Designing a minibinder for molybdenum cofactor guanylyltransferase

The site on this Hyphomonas enzyme poses a problem of mixed chemistry. Helices bearing leucine, alanine and small polar side chains lie beside a strand and a loop with polar and charged groups. A binder has to cover nonpolar surface while finding partners for any polar groups it takes out of water.

The target sequence: MDRVGVAILAGGQGTRMGGRKPERHFRGRRLIDPVLDRVSAWGVPAIICVRKHGQVAANTFGQILDQPEIEGPLAGLLSALAWASSTNLDLLLTLPCDAPFLPEDLLSELKHASLDAAKPAVAASNGQRHPTCAIWPVDTLLCVTTYAGSGRRSLAGALDACEAIDVCWPDGQVDVFANINTPEDIIRLEL

The starting design, a minibinder of 63 residues: MLDQIDEKDLEKAKDKFWSSDYPHGFFSVKLKDGSTAMLLIYRNGNAKLFHDGKQYDFKLERR

This is the structural model for those sequences.
Amino acid sequence: MDRVGVAILAGGQGTRMGGRKPERHFRGRRLIDPVLDRVSAWGVPAIICVRKHGQVAANTFGQILDQPEIEGPLAGLLSALAWASSTNLDLLLTLPCDAPFLPEDLLSELKHASLDAAKPAVAASNGQRHPTCAIWPVDTLLCVTTYAGSGRRSLAGALDACEAIDVCWPDGQVDVFANINTPEDIIRLEL
Amino acid sequence: MLDQIDEKDLEKAKDKFWSSDYPHGFFSVKLKDGSTAMLLIYRNGNAKLFHDGKQYDFKLERR
């Protein structure tokens, strides 16, 4: 009961986030590249959830398509849970594609909390949940599918419906869960 | 539980899925009692039906 896979949610990010794309560059690297590096360092099975085949340029992880009839990151979550179920994984960690400072201990801390509670666990910092940074017991496929069948689409709502618990990181000068949305975000986070 | 899925919806879901290259797919299907369920299909024919808070596992035959 402890085999973990990772899904990076990259589908629809450019359109839904005001034209920002996971392949937007910062200092000669794509925004997704630090996330890929973090996942590679963990050494677990991983996939990237995308809107179209090949949407993220060549990398070492396979890509799977989001569910075409569902918009937003819930489509990626459902596709990733279906993948995890079919590959005998016990837990699925989701990650955003635009958060370059994710903590090294994210996987281990979320995994520990989720296993202890037998519930999904979601990262929180500075008084705020980060719904794209969450670990899901793979058997929550039933709960997430039921939630989606009700017509609701938010990850935060799915976490609530499946009784997720919070795992908090210390408040700090640099928010390790910061998203990079604009050039001003890049400048601010460098300081 | 397979025999409770509307036959036209089931065949439409199967046709849509196997004409695609998705590794798996979710489809909304009607049941014979008029309710709606979610059907998950994998390429090897394994399937799951999610209805009324329950999950049913079975195997579909590919055409």
């Amino acid at each position: 009961m402890d085999r973990v896979g990772v899904a990076i949610l990259a589908g629809g990010q450019g359109t839904r986030m005001g034209g920002r794309k996971p392949e937007r560059h910062f200092r000669g690297r794509r925004l997704i590249d630090p996330v890929l590096d973090r996942v590679s360092a963990w050494g677990v099975p991983a996939i990237i959830c995308v809107r179209k085949h090949g949407q993220v340029a060549a990398n070492t992880f396979g890509q799977i398509l989001d569910q075409p009839e569902i918009e937003g990151p819930l489509a990626g979550l459902l596709s990733a849970l279906a993948w995890a179920s079919s590959t005998n994984l016990d837990l699925l960690l989701t990650l955003p594609c635009d958060a370059p400072f994710l903590p090294e201990d994210l996987l281990s801390e979320l995994k520990h909390a989720s296993l202890d509670a037998a519930k999904p666990a979601v990262a929180a910092s500075n008084g705020q949940r980060h719904p794209t940074c969450a670990i899901w017991p793979v058997d929550t496929l039933l709960c997430v599918t039921t939630y989606a069948g009700s017509g609701r689409r938010s990850l935060a709502g799915a976490l609530d419906a499946c009784e997720a618990i919070d795992v908090c990181w210390p408040d700090g000068q640099v928010d390790v869960f910061a998203n990079i949305n604009t050039p001003e975000d890049i400048i601010r986070l460098e300081l | 539980m397979l025999d409770q899925i509307d036959e036209k919806d089931l065949e439409k879901a199967k046709d849509k899925f196997w004409s695609s290259d998705y590794p798996h797919g979710f489809f909304s299907v009607k049941l014979k009692d008029g309710s709606t369920a979610m059907l998950l299909i994998y390429r090897n024919g394994n399937a799951k039906l999610f209805h009324d808070g329950k999950q049913y596992d079975f195997k579909l035959e590919r055409r």

All structures here are computed, and every effect on binding is a prediction drawn from them rather than a measurement. Each candidate makes one swap in the parent sequence, the best design up to that point, and is compared with it.

The first candidate changes histidine 24 to asparagine in the binder's first strand. The histidine hydrogen-bonds to the backbone of the target's Ser79 and rests against Ser79 and Ala82. This swap is expected to strengthen the complex. Asn24 keeps the Ser79 bond and the Ala82 contact, and now bonds to the target's Gln67 through both backbone and side chain. The binder's Pro23 also reaches target Ile64, and its Met38 reaches target Gly149. A compact amide, able to donate and accept hydrogen bonds, probably fits this polar spot better than a ring. Asn24 joins the parent sequence.

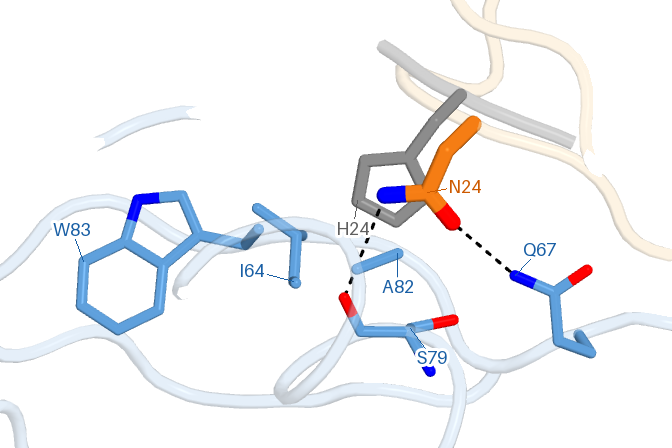
Histidine 24 to asparagine near target Gln67, Ser79 and Ala82, with the old side chain gray, the new one orange and target residues blue. Dashes in these pictures mark polar contacts in a single prediction; a bond that most other predictions lack is treated as absent in the text.

In the binder's second strand, tyrosine 42 goes to phenylalanine. The tyrosine lies against the target's Ala82 and Ser86 and hydrogen-bonds to the Ala82 backbone. Predicted binding goes down. Phenylalanine preserves the packing but loses the bond, which suggests that the hydroxyl makes a real contribution. Tyr42 stays.

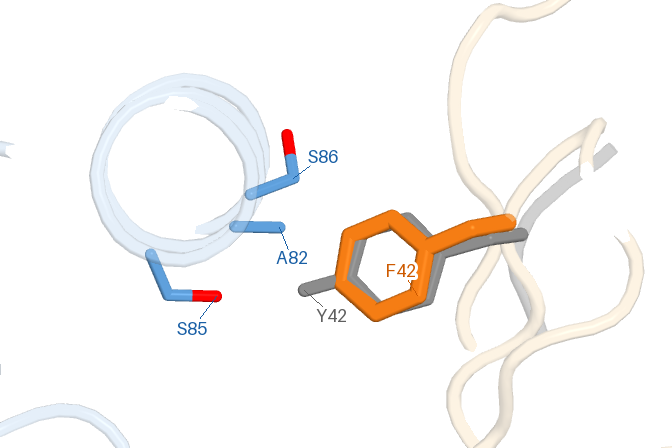
Tyrosine 42 to phenylalanine beside target Ala82, Ser85 and Ser86.

Phenylalanine 50 to lysine alters the third strand, where the ring sits on the target's Leu141, Leu142 and Thr145. Here the swap sharply lowers predicted binding. The model cannot place this candidate reliably, so there are no new contacts to interpret. Putting a charge in place of a ring on a largely nonpolar patch is the likely cause, and Phe50 is retained.

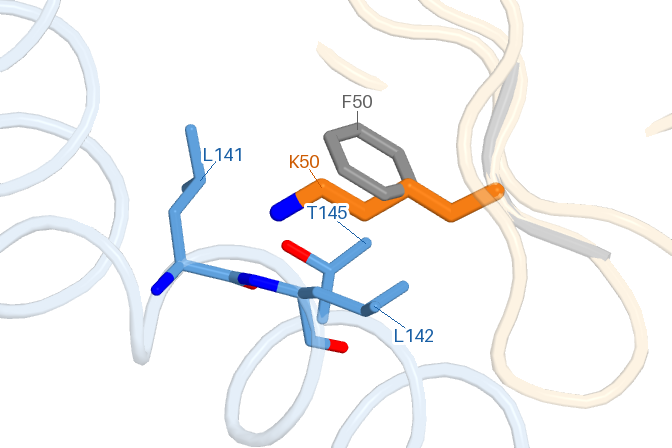
Phenylalanine 50 to lysine, laid onto the parent's pose, with target Leu141, Leu142 and Thr145.

Proline 23 to lysine falls in the binder loop before the first strand, where the proline touches the target's Ile64. The complex is expected to become stronger. Lys23 touches the same isoleucine and finds no new partner, so the contacts do not explain the gain. Releasing proline's constraint on the backbone may help the loop settle. The parent sequence takes Lys23.

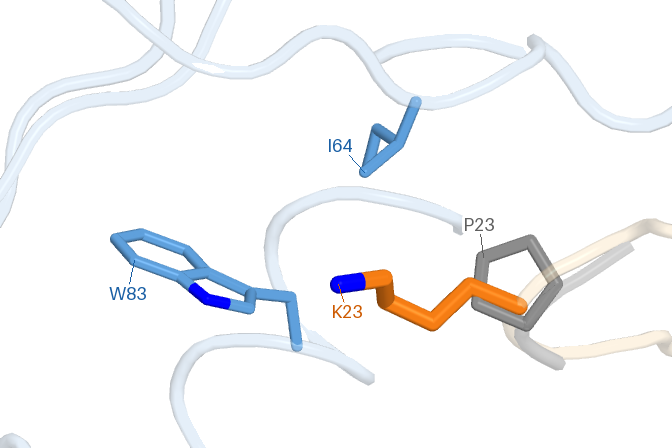
Proline 23 to lysine near target Ile64 and Trp83.

Back on the third strand, a candidate changes lysine 48 to phenylalanine. The lysine lies against the target's Leu141. Binding drops steeply in the prediction. Although a ring might seem a natural partner for leucine, Phe48 makes no lasting contact with the target. Lysine's flexible hydrocarbon stem can perhaps reach a surface that a rigid ring cannot. Lys48 remains.

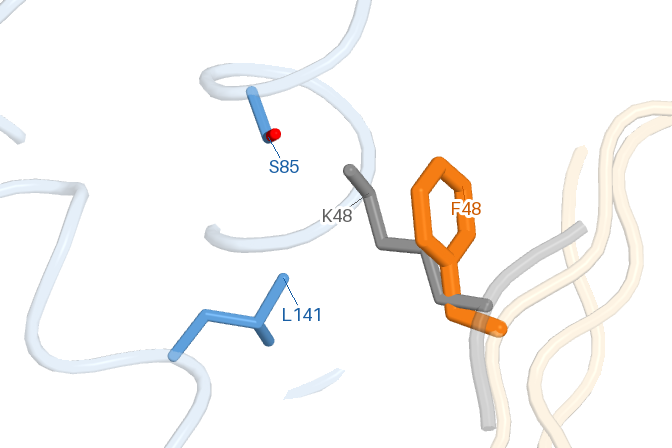
Lysine 48 to phenylalanine with target Ser85 and Leu141.

Lysine 16 to alanine is a swap in the binder's helix, where the lysine forms a salt bridge with the target's Glu69. Here predicted binding holds about steady. Ala16 has no consistent contact with the target, so the bridge appears to be worth little, as is common when water competes for both charges. With nothing gained, the parent keeps Lys16.

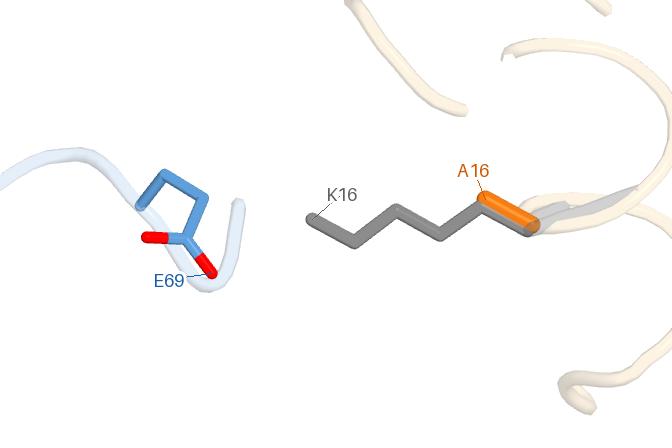
Lysine 16 to alanine opposite target Glu69.

Glycine 25 to methionine adds a side chain to the first strand, at a position that only grazes the target's Gln67. The swap is expected to tighten the complex. Met25 settles against the target's Pro68, plausibly covering nonpolar surface that glycine leaves open. Replacing glycine may also steady the strand. Met25 is carried forward.

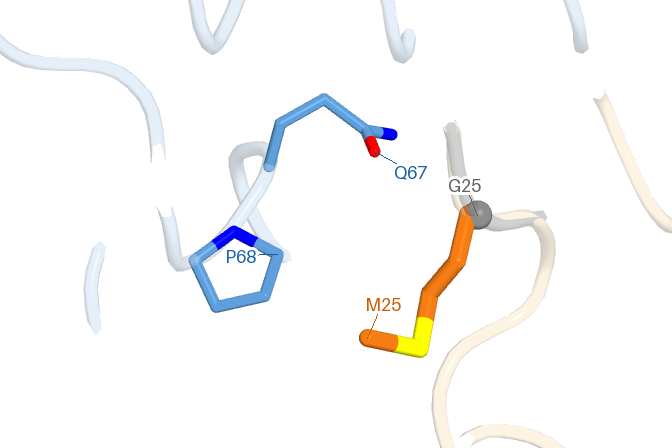
Glycine 25 to methionine beside target Gln67 and Pro68.

The next candidate changes lysine 23 to leucine, at the loop position touching the target's Ile64. Computed binding stays roughly where it is. Leu23 keeps that contact and adds the target's Trp83, with no evident benefit. Since charged and nonpolar side chains do equally well, the earlier gain may owe more to removing proline than to adding lysine. Lys23 is left in place.

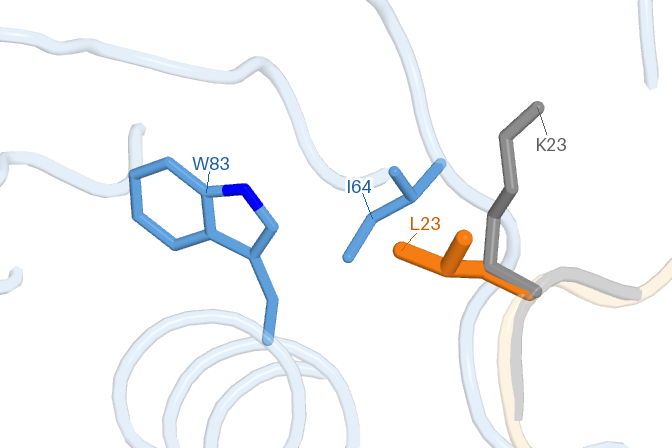
Lysine 23 to leucine with target Ile64 and Trp83.

Tyrosine 42 to valine revisits the binder residue that bonds to the target's Ala82 backbone and covers Ala82 and Ser86. Here the swap lowers modeled binding by a wide margin. Val42 has no stable hold on the target. The binder's Asp21 and Lys23 also let go of target His53 and Ile64, while new contacts form at target Glu69 and Ile70. Valine is probably too short to reach the helix, giving up the packing as well as the bond. The parent is unchanged.

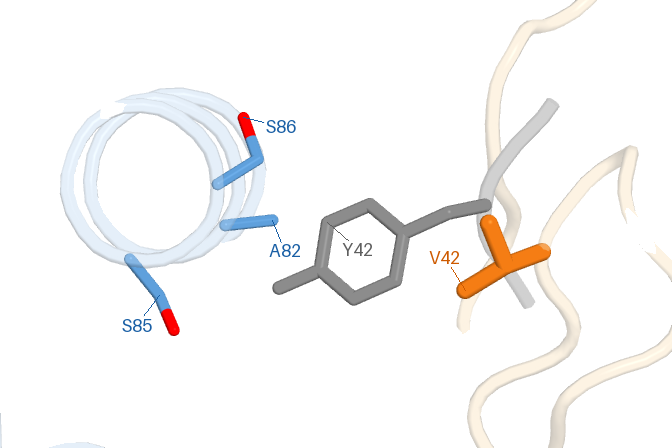
Tyrosine 42 to valine near target Ala82, Ser85 and Ser86.

Asparagine 24 to lysine replaces the binder residue that bonds to the target's Gln67 and Ser79 and touches Ala82. A much weaker complex is expected. Lys24 keeps only the Ala82 contact, and the binder shifts, leaving target His53 and Ile64 and meeting Glu69 and Ile70. A long, charged side chain seems unable to reproduce the amide's close-range hydrogen bonds. Asn24 stays.

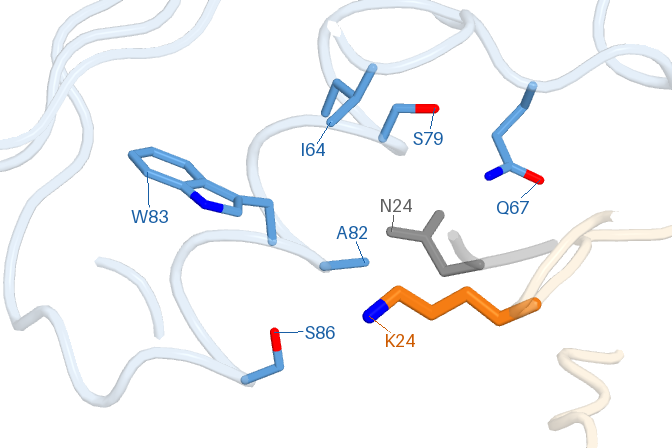
Asparagine 24 to lysine among target Ile64, Gln67, Ser79, Ala82, Trp83 and Ser86.

Asparagine 24 to leucine puts a nonpolar side chain of similar size among the same target partners, Gln67, Ser79 and Ala82. Predicted binding falls a long way. Leu24 retains the backbone bond to Gln67 and the Ala82 contact, but loses the other hydrogen bonds, and the binder shifts much as it does with lysine. Size alone appears insufficient. Histidine and asparagine, the two residues that fare better here, both bond to the Ser79 backbone. The parent keeps its asparagine.

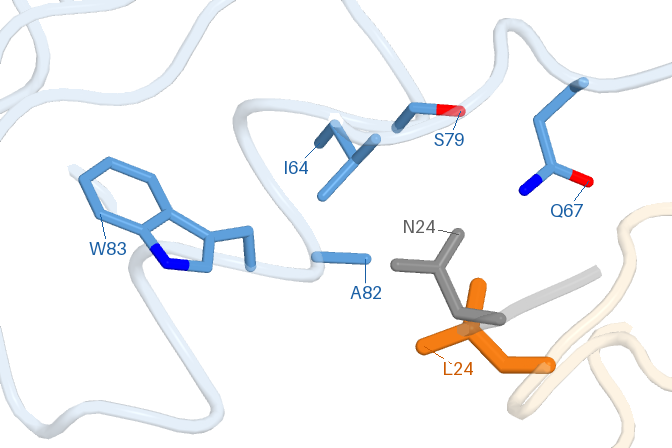
Asparagine 24 to leucine among target Ile64, Gln67, Ser79, Ala82 and Trp83.

On the binder's fourth strand, glutamine 55 goes to threonine. The glutamine only brushes the target's Leu142. Here the swap greatly lowers predicted binding. Thr55 brushes Leu142 just as lightly, so its own contacts do not account for the result. The binder's Lys48 does lose target Leu141, hinting that position 55 supports the neighboring strand. Gln55 is kept.

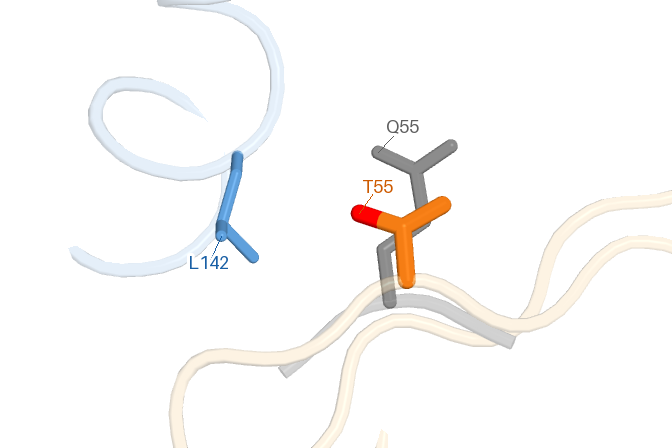
Glutamine 55 to threonine beside target Leu142.

Tyrosine 22 to phenylalanine concerns a binder loop residue lying across the target's Leu65 and Pro68. The swap is expected to weaken the complex. Phe22 touches the same residues, leaving the loss unexplained by the contacts. The hydroxyl may suit a partly wet edge or help shape the loop. Tyr22 remains.

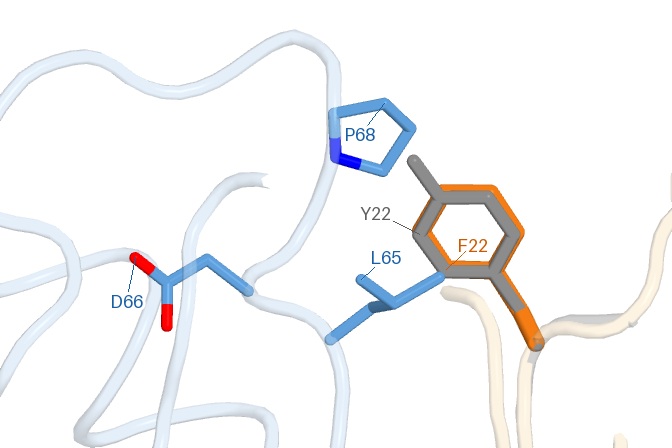
Tyrosine 22 to phenylalanine with target Leu65, Asp66 and Pro68.

Lysine 48 to tyrosine again replaces the binder side chain resting on the target's Leu141. Binding goes far down in the model. Tyr48 finds no regular partner, and the binder exchanges its contacts at target His53 and Ile64 for others at Glu69 and Ile70. Both aromatic swaps lose Leu141, which points to the ring's bulk or stiffness as the difficulty, with or without a hydroxyl. Lys48 stays.

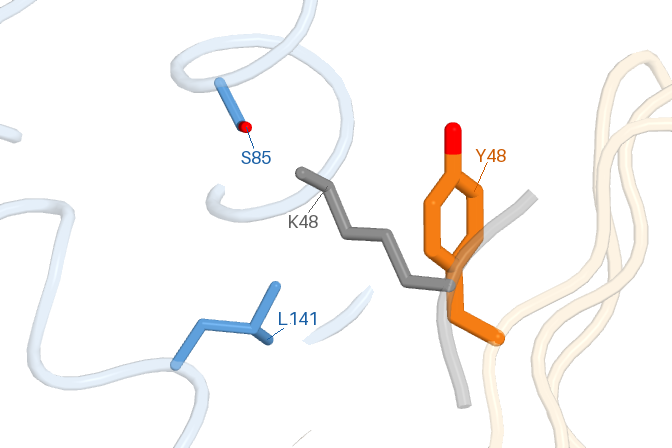
Lysine 48 to tyrosine with target Ser85 and Leu141.

Aspartate 21 to proline changes a binder loop residue that leans on the target's His53 and hydrogen-bonds to it. Here the swap lowers predicted binding. Pro21 only skims His53 and Leu65 of the target. The missing hydrogen bond is a likely cost, though proline may also distort the loop. The parent retains Asp21.

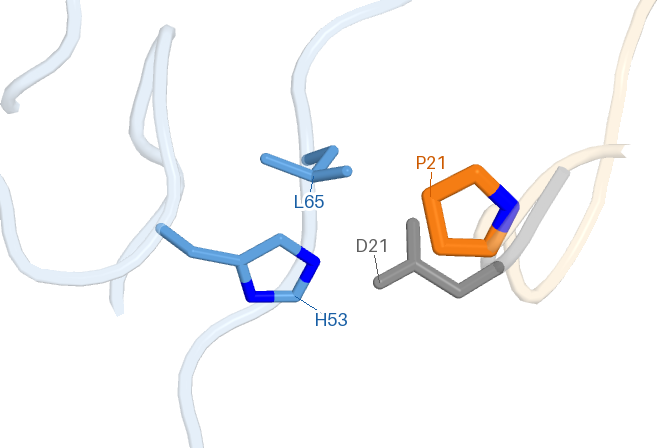
Aspartate 21 to proline near target His53 and Leu65.

Methionine 25 to leucine varies the binder side chain that covers the target's Pro68. The complex is expected to be about as strong as before. Leu25 covers Pro68 too, suggesting that nonpolar bulk matters more here than exact shape. Met25 stays in the parent sequence.

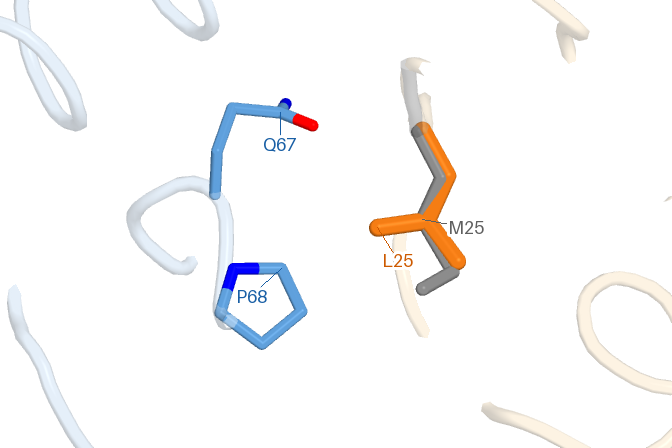
Methionine 25 to leucine beside target Gln67 and Pro68.

Tyrosine 42 to glutamine puts a flexible amide where the ring meets the target's Ala82 and Ser86 and the hydroxyl bonds to the Ala82 backbone. Predicted binding drops heavily. Gln42 makes no sustained contact, and the binder shifts from target His53 and Ile64 toward Glu69 and Ile70. Taken with phenylalanine and valine, this suggests that the ring supplies the essential reach and packing, and the hydroxyl adds to them. Tyr42 is retained.

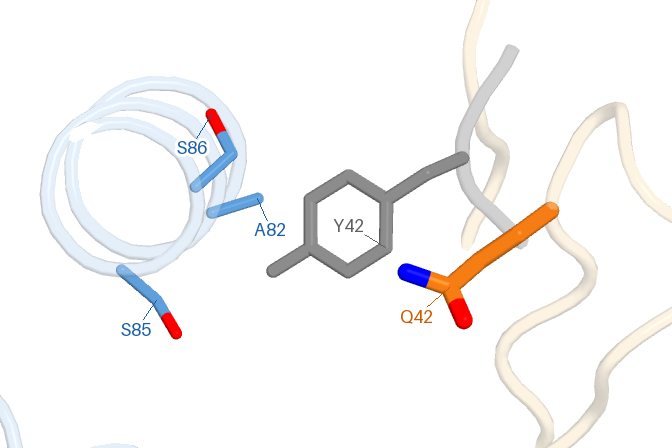
Tyrosine 42 to glutamine near target Ala82, Ser85 and Ser86.

The best design overall carries proline 23 to lysine, histidine 24 to asparagine and glycine 25 to methionine. Its interface is modeled with confidence, and it is predicted to bind far better than the starting design.

Its sequence: MLDQIDEKDLEKAKDKFWSSDYKNMFFSVKLKDGSTAMLLIYRNGNAKLFHDGKQYDFKLERR

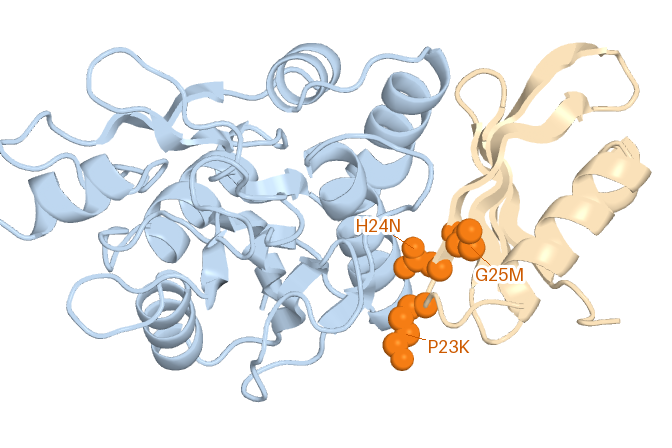
The whole final complex, with the target pale blue, the binder pale orange and the side chains that differ from the start as orange spheres.

For this target, the predictions favor a binder with a small polar side chain at position 24, preferably asparagine, bonding to the target's Gln67 and Ser79 backbone. They favor tyrosine at binder position 42 against target Ala82 and Ser86, and phenylalanine at 50 on target Leu141, Leu142 and Thr145. The binder's Phe26, which bonds to target Gln67 and spans both helices, looks central but is untested, as are its Met38 and Leu40.

Around that core, the models prefer binder residues Asp21 facing target His53, Tyr22 over target Leu65 and Pro68, lysine or leucine at 23, methionine or leucine at 25, and Lys48 with Gln55 nearby. The salt bridge from binder Lys16 appears optional. On the binder, the predictions argue against proline at 21 or 23, phenylalanine at 22, lysine or leucine at 24, glycine at 25, loss of the ring or hydroxyl at 42, aromatic rings at 48, lysine at 50 and threonine at 55.